Q: The target is a bacterial ArsR family transcriptional regulator: MELIMVFKALSNETRINILIWLKHPGLHFPAEELRDYDANLGVCVSDITKKAGLSPSTTSDYLSILQKCGLIEATRAGQWTYYRRNEGAIETLNTLIRKSL

The starting minibinder is: DEELEEEIEEIEALLKTTKKNLKEAEEALAAAEANGDDEEVVNSRKAIIVFKIMYRFLKKYLKKLERRRAQ

Backbone model:
């Protein structure tokens, strides 16, 4: 995990919000949208797009940025891609920040 | 050397972006409070915390790079 790459990924409030939403999907997504939710797979990309209020292409770019630095993971199930937070990476990030500050 | 100067410029640019994002998040928080939008208040507060942590780290890291340049 490169900390400067992570900070670049987090230099956008919407990308931070995506991480907030993925921590507790039940608090941020309507129950009917969570019908396709699998606790092990995460949240479907279409639900993230609706919540963010962005174009599908911008949402895909944002998710790619978060995935490339290791903060989220993608899983394909059928036609759909699901994203979840990488809690191990978040813990590593917290440890690195604590050691540096 | 050239790699060190490039890294310094990259961190300086990221500090500028982070400061801009912090200002915008503080404005978003004020707007959310005025509108009574509790979810946006929580989100904006979390974003502000993230940007403040990033800013503090980046300033410290930049000072380390500048010391290396001076050696």
């Amino acid at each position: 995990m490169e900390l400067i790459m992570v900070f670049k990924a987090l230099s956008n409030e919407t990308r931070i919000n995506i991480l907030i939403w993925l921590k507790h999907p039940g608090l941020h997504f309507p129950a009917e949208e969570l019908r396709d939710y699998d606790a092990n797979l995460g949240v479907c990309v279409s639900d993230i797009t609706k919540k963010a209020g962005l174009s599908p292409s911008t949402t895909s770019d944002y998710l790619s940025i978060l995935q490339k630095c290791g903060l989220i993971e993608a899983t394909r199930a059928g036609q759909w891609t699901y994203y979840r937070r990488n809690e191990g990476a978040i813990e590593t990030l917290n440890t690195l920040i604590r050691k540096s500050l | 050397d050239e790699e060190l100067e490039e890294e310094i410029e990259e961190i300086e640019a990221l500090l500028k972006t982070t400061k801009k994002n912090l200002k915008e998040a503080e404005e978003a928080l004020a707007a959310a409070e005025a509108n009574g939008d509790d979810e946006e208040v929580v989100n904006s507060r979390k974003a502000i915390i993230v940007f403040k942590i990033m800013y503090r780290f980046l300033k410290k890291y930049l000072k380390k790079l500048e010391r290396r340049r001076a050696q």

A: All structures and binding effects here are computed predictions, not measurements.

Q: What does lysine in place of the binder's Phe57 do?

A: It is predicted to destabilize the complex greatly. Phe57, on helix 2, rests against target Leu3, Phe7 and Ser100; lysine instead meets target Phe7, Ile97 and Leu101. This largely nonpolar patch probably suits a ring better than a charge.

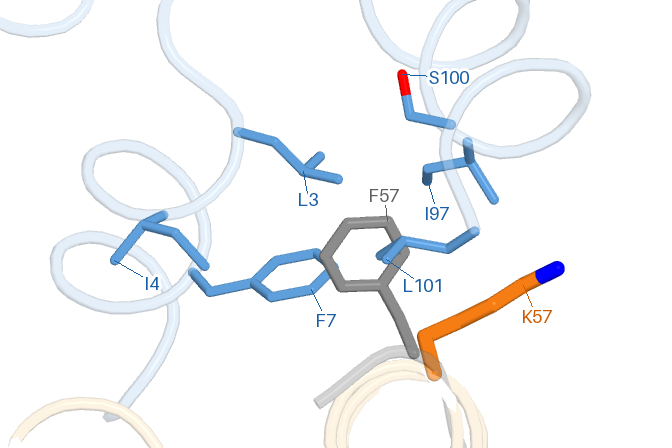
Lysine (orange, new) in place of Phe57 (gray, old), with target Leu3, Phe7 and Leu101 (blue). Only one of the repeated predictions is pictured each time, with dashes for its possible hydrogen bonds; the text goes by what most predictions agree on, which may be fewer bonds.

Q: And leucine in place of Ala25, alanine in place of Glu39 and glutamine in place of Asn43?

A: This variant scores far below the parent, still the starting design. No reliable binding pose emerges. Removing Glu39's salt bridge to target Lys51 and hydrogen bond to target His28 may contribute.

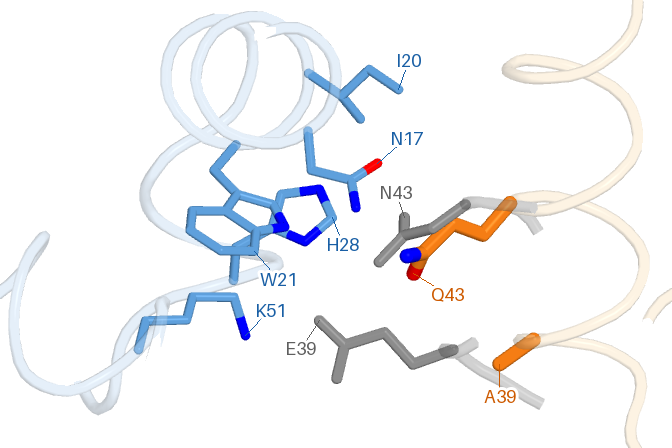
Glutamine at 43 and alanine at 39, with target Asn17, His28 and Lys51.

Q: What about methionine in place of Phe51 and glutamine in place of Arg56?

A: The modelled interaction gets much weaker. Methionine keeps Phe51's contacts with target Ser11 and Ile16 and adds others, while position 56 lets go of target Leu101. Touching more residues may not make up for losing a rigid ring, though either mutation could be responsible.

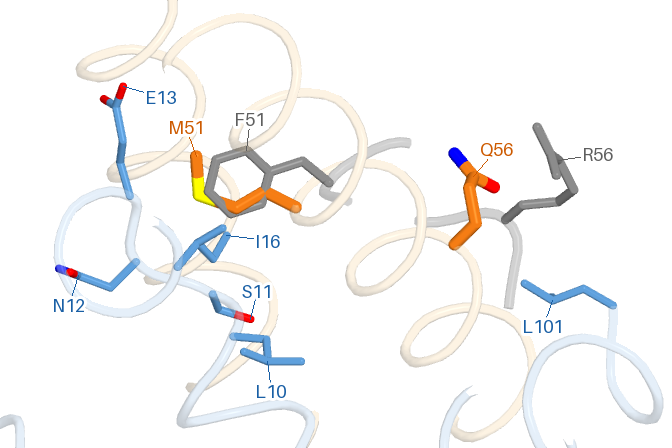
Methionine at 51 and glutamine at 56, with target Ser11, Ile16 and Leu101.

Q: And threonine in place of Phe51, alone?

A: It is expected to reduce affinity sharply, and the binder's placement becomes uncertain. Small, polar threonine probably cannot cover target Ser11 and Ile16 as the ring does.

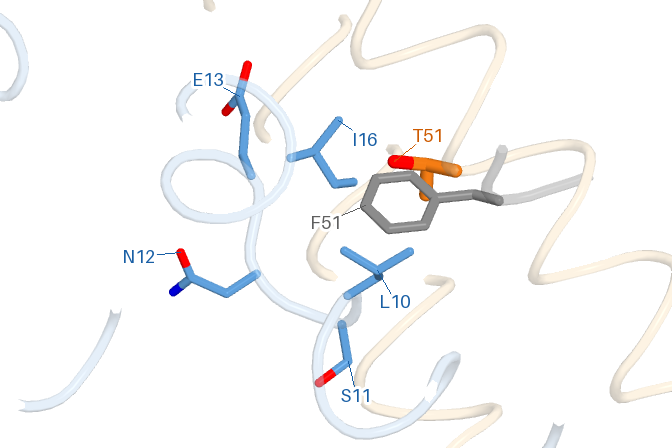
Threonine at 51, with target Ser11 and Ile16.

Q: How does threonine in place of Val41 fare?

A: It scores above the parent and is carried forward. Neither side chain at this helix 2 position steadily touches the target. Binder Asn43 gains contact with target Ile20, but the contacts offer no clear explanation.

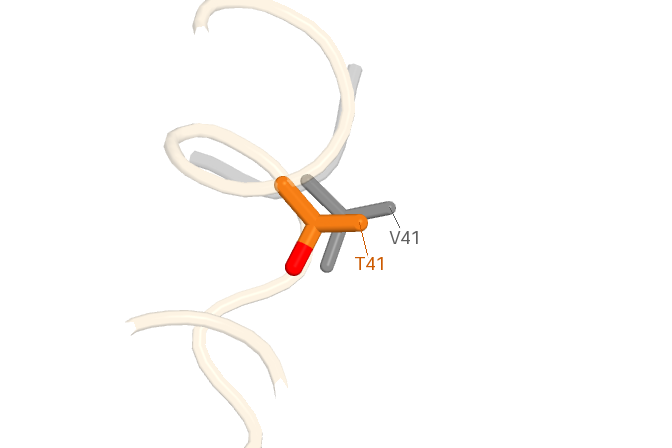
Threonine at 41, with no target residue close enough to draw.

Q: What about phenylalanine in place of Leu14, leucine in place of Phe51 and phenylalanine in place of Met54?

A: The variant is far inferior by the score, with no dependable pose. In the parent, Leu14 lies against target Lys8, and Met54 against target Phe7 and Leu10. New rings might crowd those sites while position 51 loses its own.

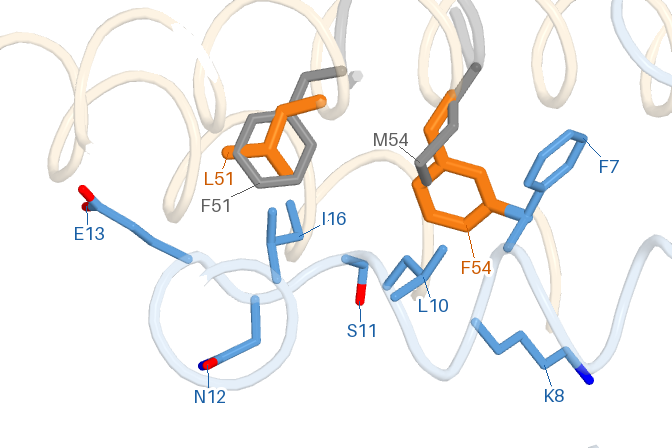
Leucine at 51 and phenylalanine at 54, with target Phe7, Leu10 and Ile16.

Q: And methionine in place of Arg56 with glutamine in place of Leu58?

A: Together they are predicted to destabilize the complex severely. Arg56 only grazes target Leu101, and methionine finds no steady partner. Glutamine retains Leu58's contact with target Phe7, but a polar amide plausibly suits that ring poorly. Binder Phe57 also loses target Leu3.

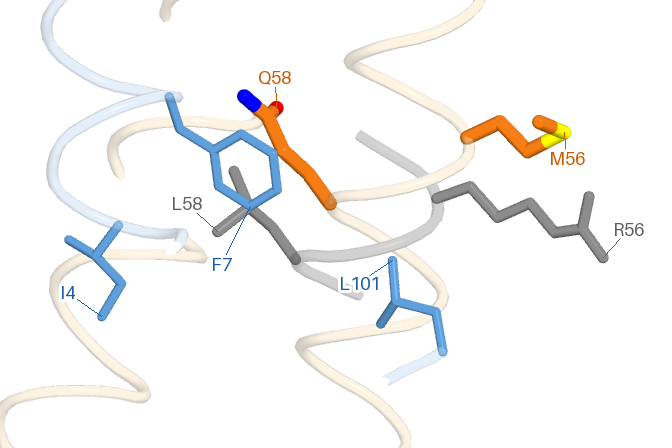
Glutamine at 58 and methionine at 56, with target Phe7 and Leu101.

Q: What comes of glutamine in place of Asn43 and tyrosine in place of Phe57?

A: The modelled interaction gets stronger, and this becomes the parent. The longer glutamine trades target Ile20 for packing against target Asn17 and a hydrogen bond to target Trp21. Tyrosine preserves the ring's contacts with target Leu3, Phe7 and Ser100. Either mutation could supply the gain.

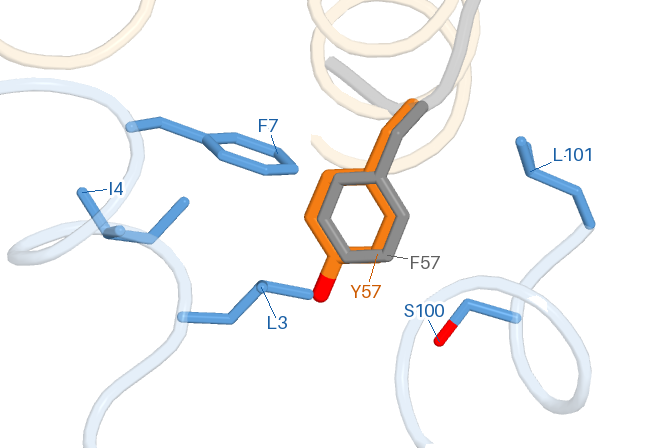
Tyrosine at 57, with target Leu3, Phe7 and Ser100.

Q: And leucine in place of Phe51, by itself?

A: It scores far below the parent and cannot be placed reliably. Being hydrophobic is apparently insufficient beside target Ser11 and Ile16; the ring's broad, flat shape seems to matter.

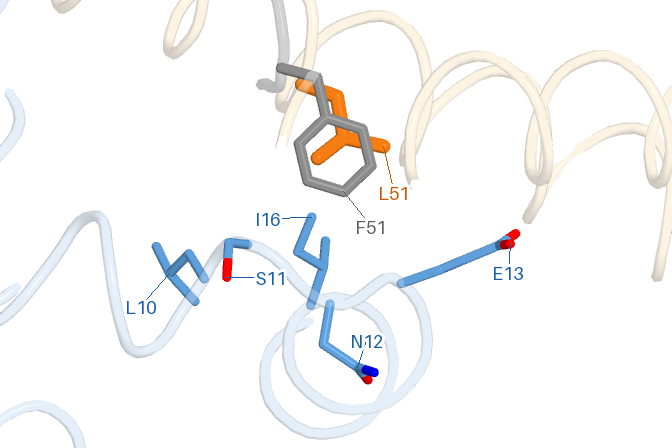
Leucine at 51, with target Ser11 and Ile16.

Q: What about arginine in place of Gln43 and leucine in place of Tyr57?

A: They are expected to reduce affinity greatly. Arginine still meets target Asn17 but lacks the hydrogen bond to target Trp21. Leucine, like lysine earlier, gives up target Leu3 and Ser100. Both losses may count.

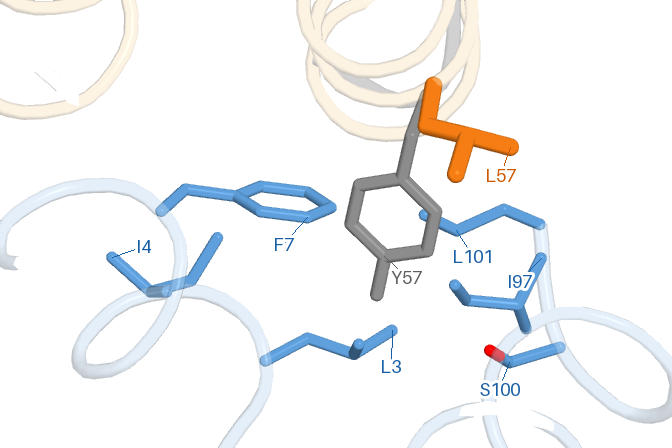
Leucine at 57, with target Leu3, Phe7 and Ser100.

Q: And proline in place of Tyr57?

A: By the score, it is far inferior. Proline touches target Phe7 and Leu101 but misses target Leu3 and Ser100. Lacking a backbone amide hydrogen, it may also disturb helix 2.

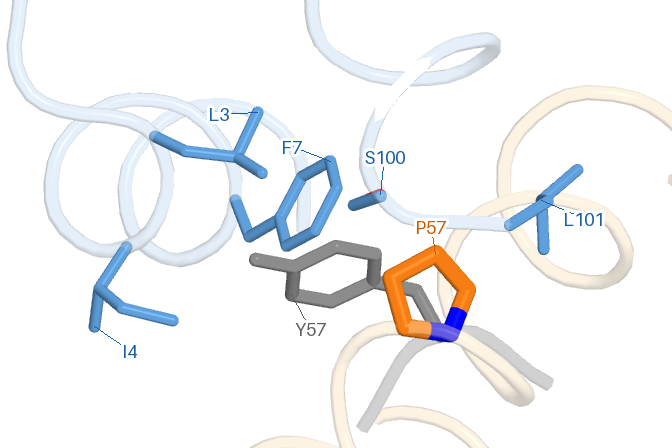
Proline at 57, with target Leu3, Phe7 and Leu101.

Q: How about aspartate in place of Glu10, lysine in place of Ala28 and glutamate in place of Asp38?

A: This variant is predicted to stabilize the complex, and all three mutations are kept. On helix 1, Ala28 hardly reaches target Glu13, whereas the long, positive lysine forms a salt bridge with it. Asp10 keeps the salt bridge to target Lys8 without the packing, and position 38 has no steady contact either way. The new charge pair is a plausible cause, though no variant isolates it.

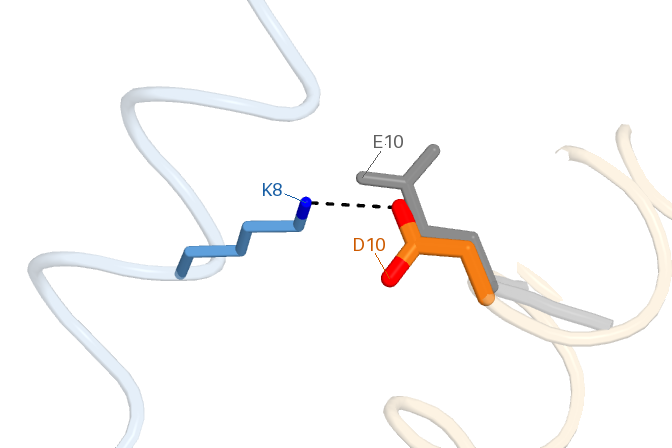
Aspartate at 10, with target Lys8.

Q: And leucine in place of Thr17, glycine in place of Val50 and tyrosine in place of Leu58?

A: The modelled interaction becomes far weaker. Tyrosine adds hydrogen bonds to target Ser11 and the nearby backbone, and position 17 still just brushes that serine. But glycine forfeits Val50's packing against target Leu10 and Ile16 and may loosen the helix. Binder Asp10 also loses its salt bridge.

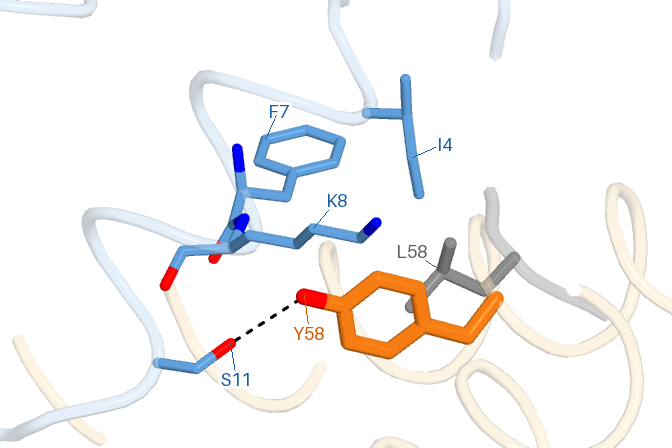
Tyrosine at 58, with target Ile4, Phe7, Lys8 and Ser11.

Q: What does asparagine in place of Phe51 do?

A: It scores below the parent. The ring spans target Ser11, Glu13 and Ile16, while asparagine merely skims the isoleucine, probably leaving nonpolar surface uncovered.

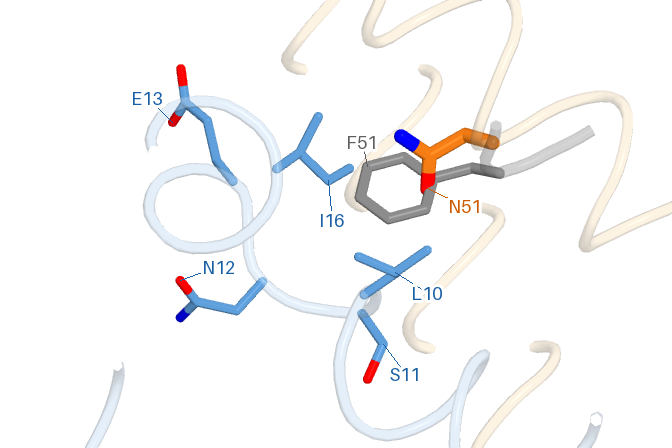
Asparagine at 51, with target Ser11, Glu13 and Ile16.

Q: And threonine in place of Phe51 with valine in place of Arg56?

A: The pair is expected to reduce affinity substantially. Threonine scarcely reaches target Ile16, and valine, like arginine, only grazes target Leu101. The earlier result for threonine alone points to the lost ring.

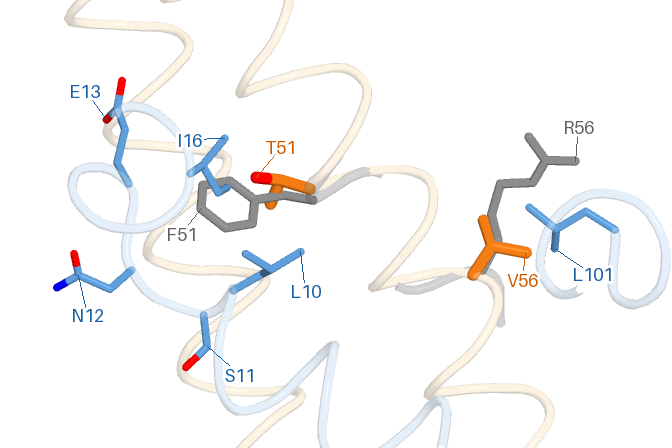
Threonine at 51 and valine at 56, with target Ile16 and Leu101.

Q: What about lysine in place of Glu40?

A: It scores about level with the parent, which stays. Glu40 sits near the likewise negative target Glu13, and lysine removes that pairing without finding a steady partner. Any repulsion there apparently costs little.

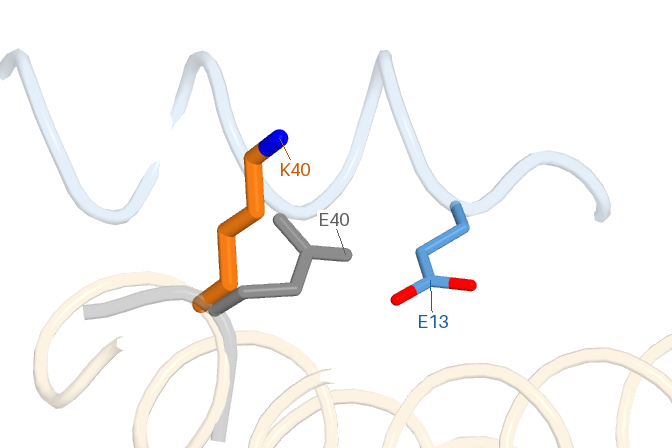
Lysine at 40, with target Glu13.

Q: And alanine in place of Thr41?

A: The modelled interaction is essentially unchanged, so threonine remains. Neither residue holds a target contact, and the tie suggests that threonine's hydroxyl is dispensable.

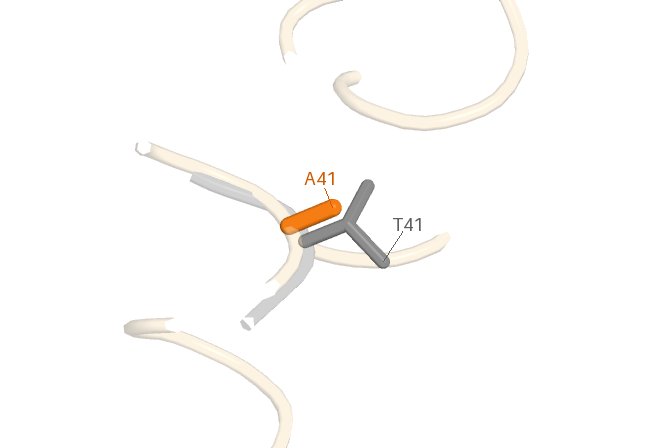
Alanine at 41, with no target residue close enough to draw.

Q: How do glutamine in place of Ile11 and leucine in place of Ala47 fare?

A: They are predicted to destabilize the complex greatly. Glutamine still meets target Ile4, but brings a polar group to a nonpolar contact. Leucine keeps Ala47's contact with target Glu13 and adds target Ile16, possibly crowding a snug site. Binder Val50 loses target Leu10, and Asp10 its salt bridge.

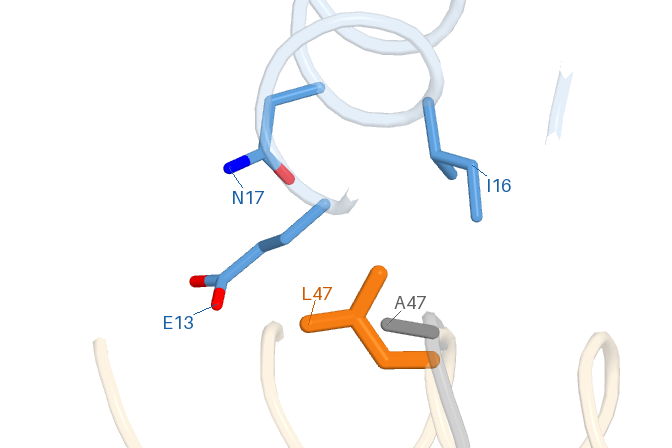
Leucine at 47, with target Glu13, Ile16 and Asn17.

Q: And histidine in place of Leu14, leucine in place of Thr17 and glycine in place of Ala47?

A: This variant scores far below the parent, with no trustworthy pose to explain why. Histidine may not reproduce Leu14's packing along target Lys8, and glycine removes the methyl group facing target Glu13.

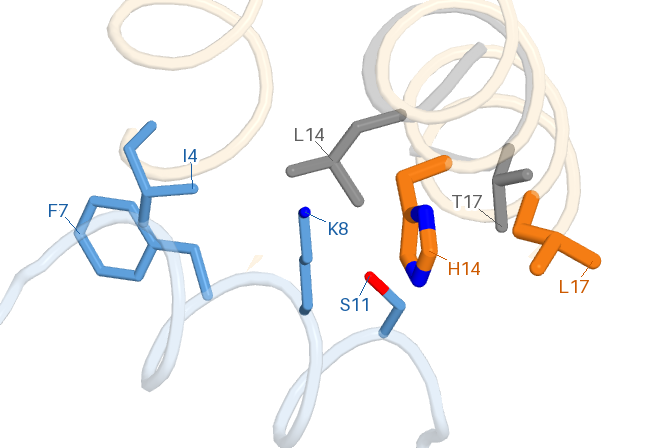
Histidine at 14 and leucine at 17, with target Lys8 and Ser11.

Q: Which design is best overall?

A: The one carrying Asp10, Lys28, Glu38, Thr41, Gln43 and Tyr57. It scores far above the start, and its interface is predicted with confidence: DEELEEEIEDIEALLKTTKKNLKEAEEKLAAAEANGDEEETVQSRKAIIVFKIMYRYLKKYLKKLERRRAQ

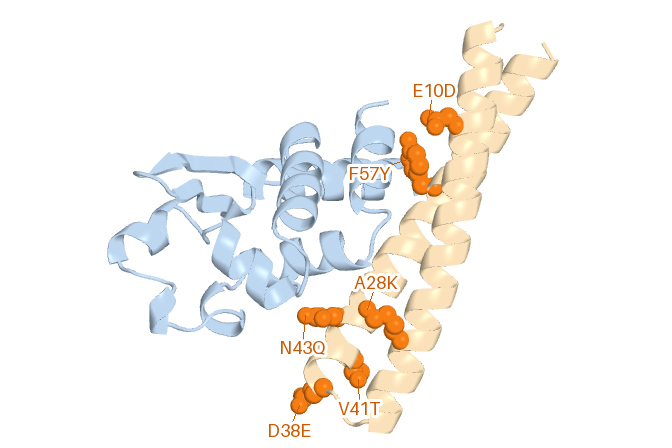
The final complex, with the target pale blue, the binder pale orange and the mutated side chains as orange spheres.

Q: What does this target want from a binder?

A: The predictions favor a largely nonpolar face on helix 2. Phe51, over target Ser11 and Ile16, beats every replacement tried. Position 57 favors phenylalanine or tyrosine against target Leu3, Phe7 and Ser100. Binder Val50, Met54 and Leu58 fill in around target Phe7, Leu10 and Ile16, supported by a small Ala47 and by Ile11 and Leu14 on helix 1, although these six are changed only in combinations.

Around that core, the favored design has acidic residues at 10 and 39 for target Lys8 and Lys51, lysine at 28 for target Glu13, and glutamine at 43 for target Trp21. The predictions argue against removing either ring, putting glycine or proline into the binding helix, or trading nonpolar packing for polar contacts.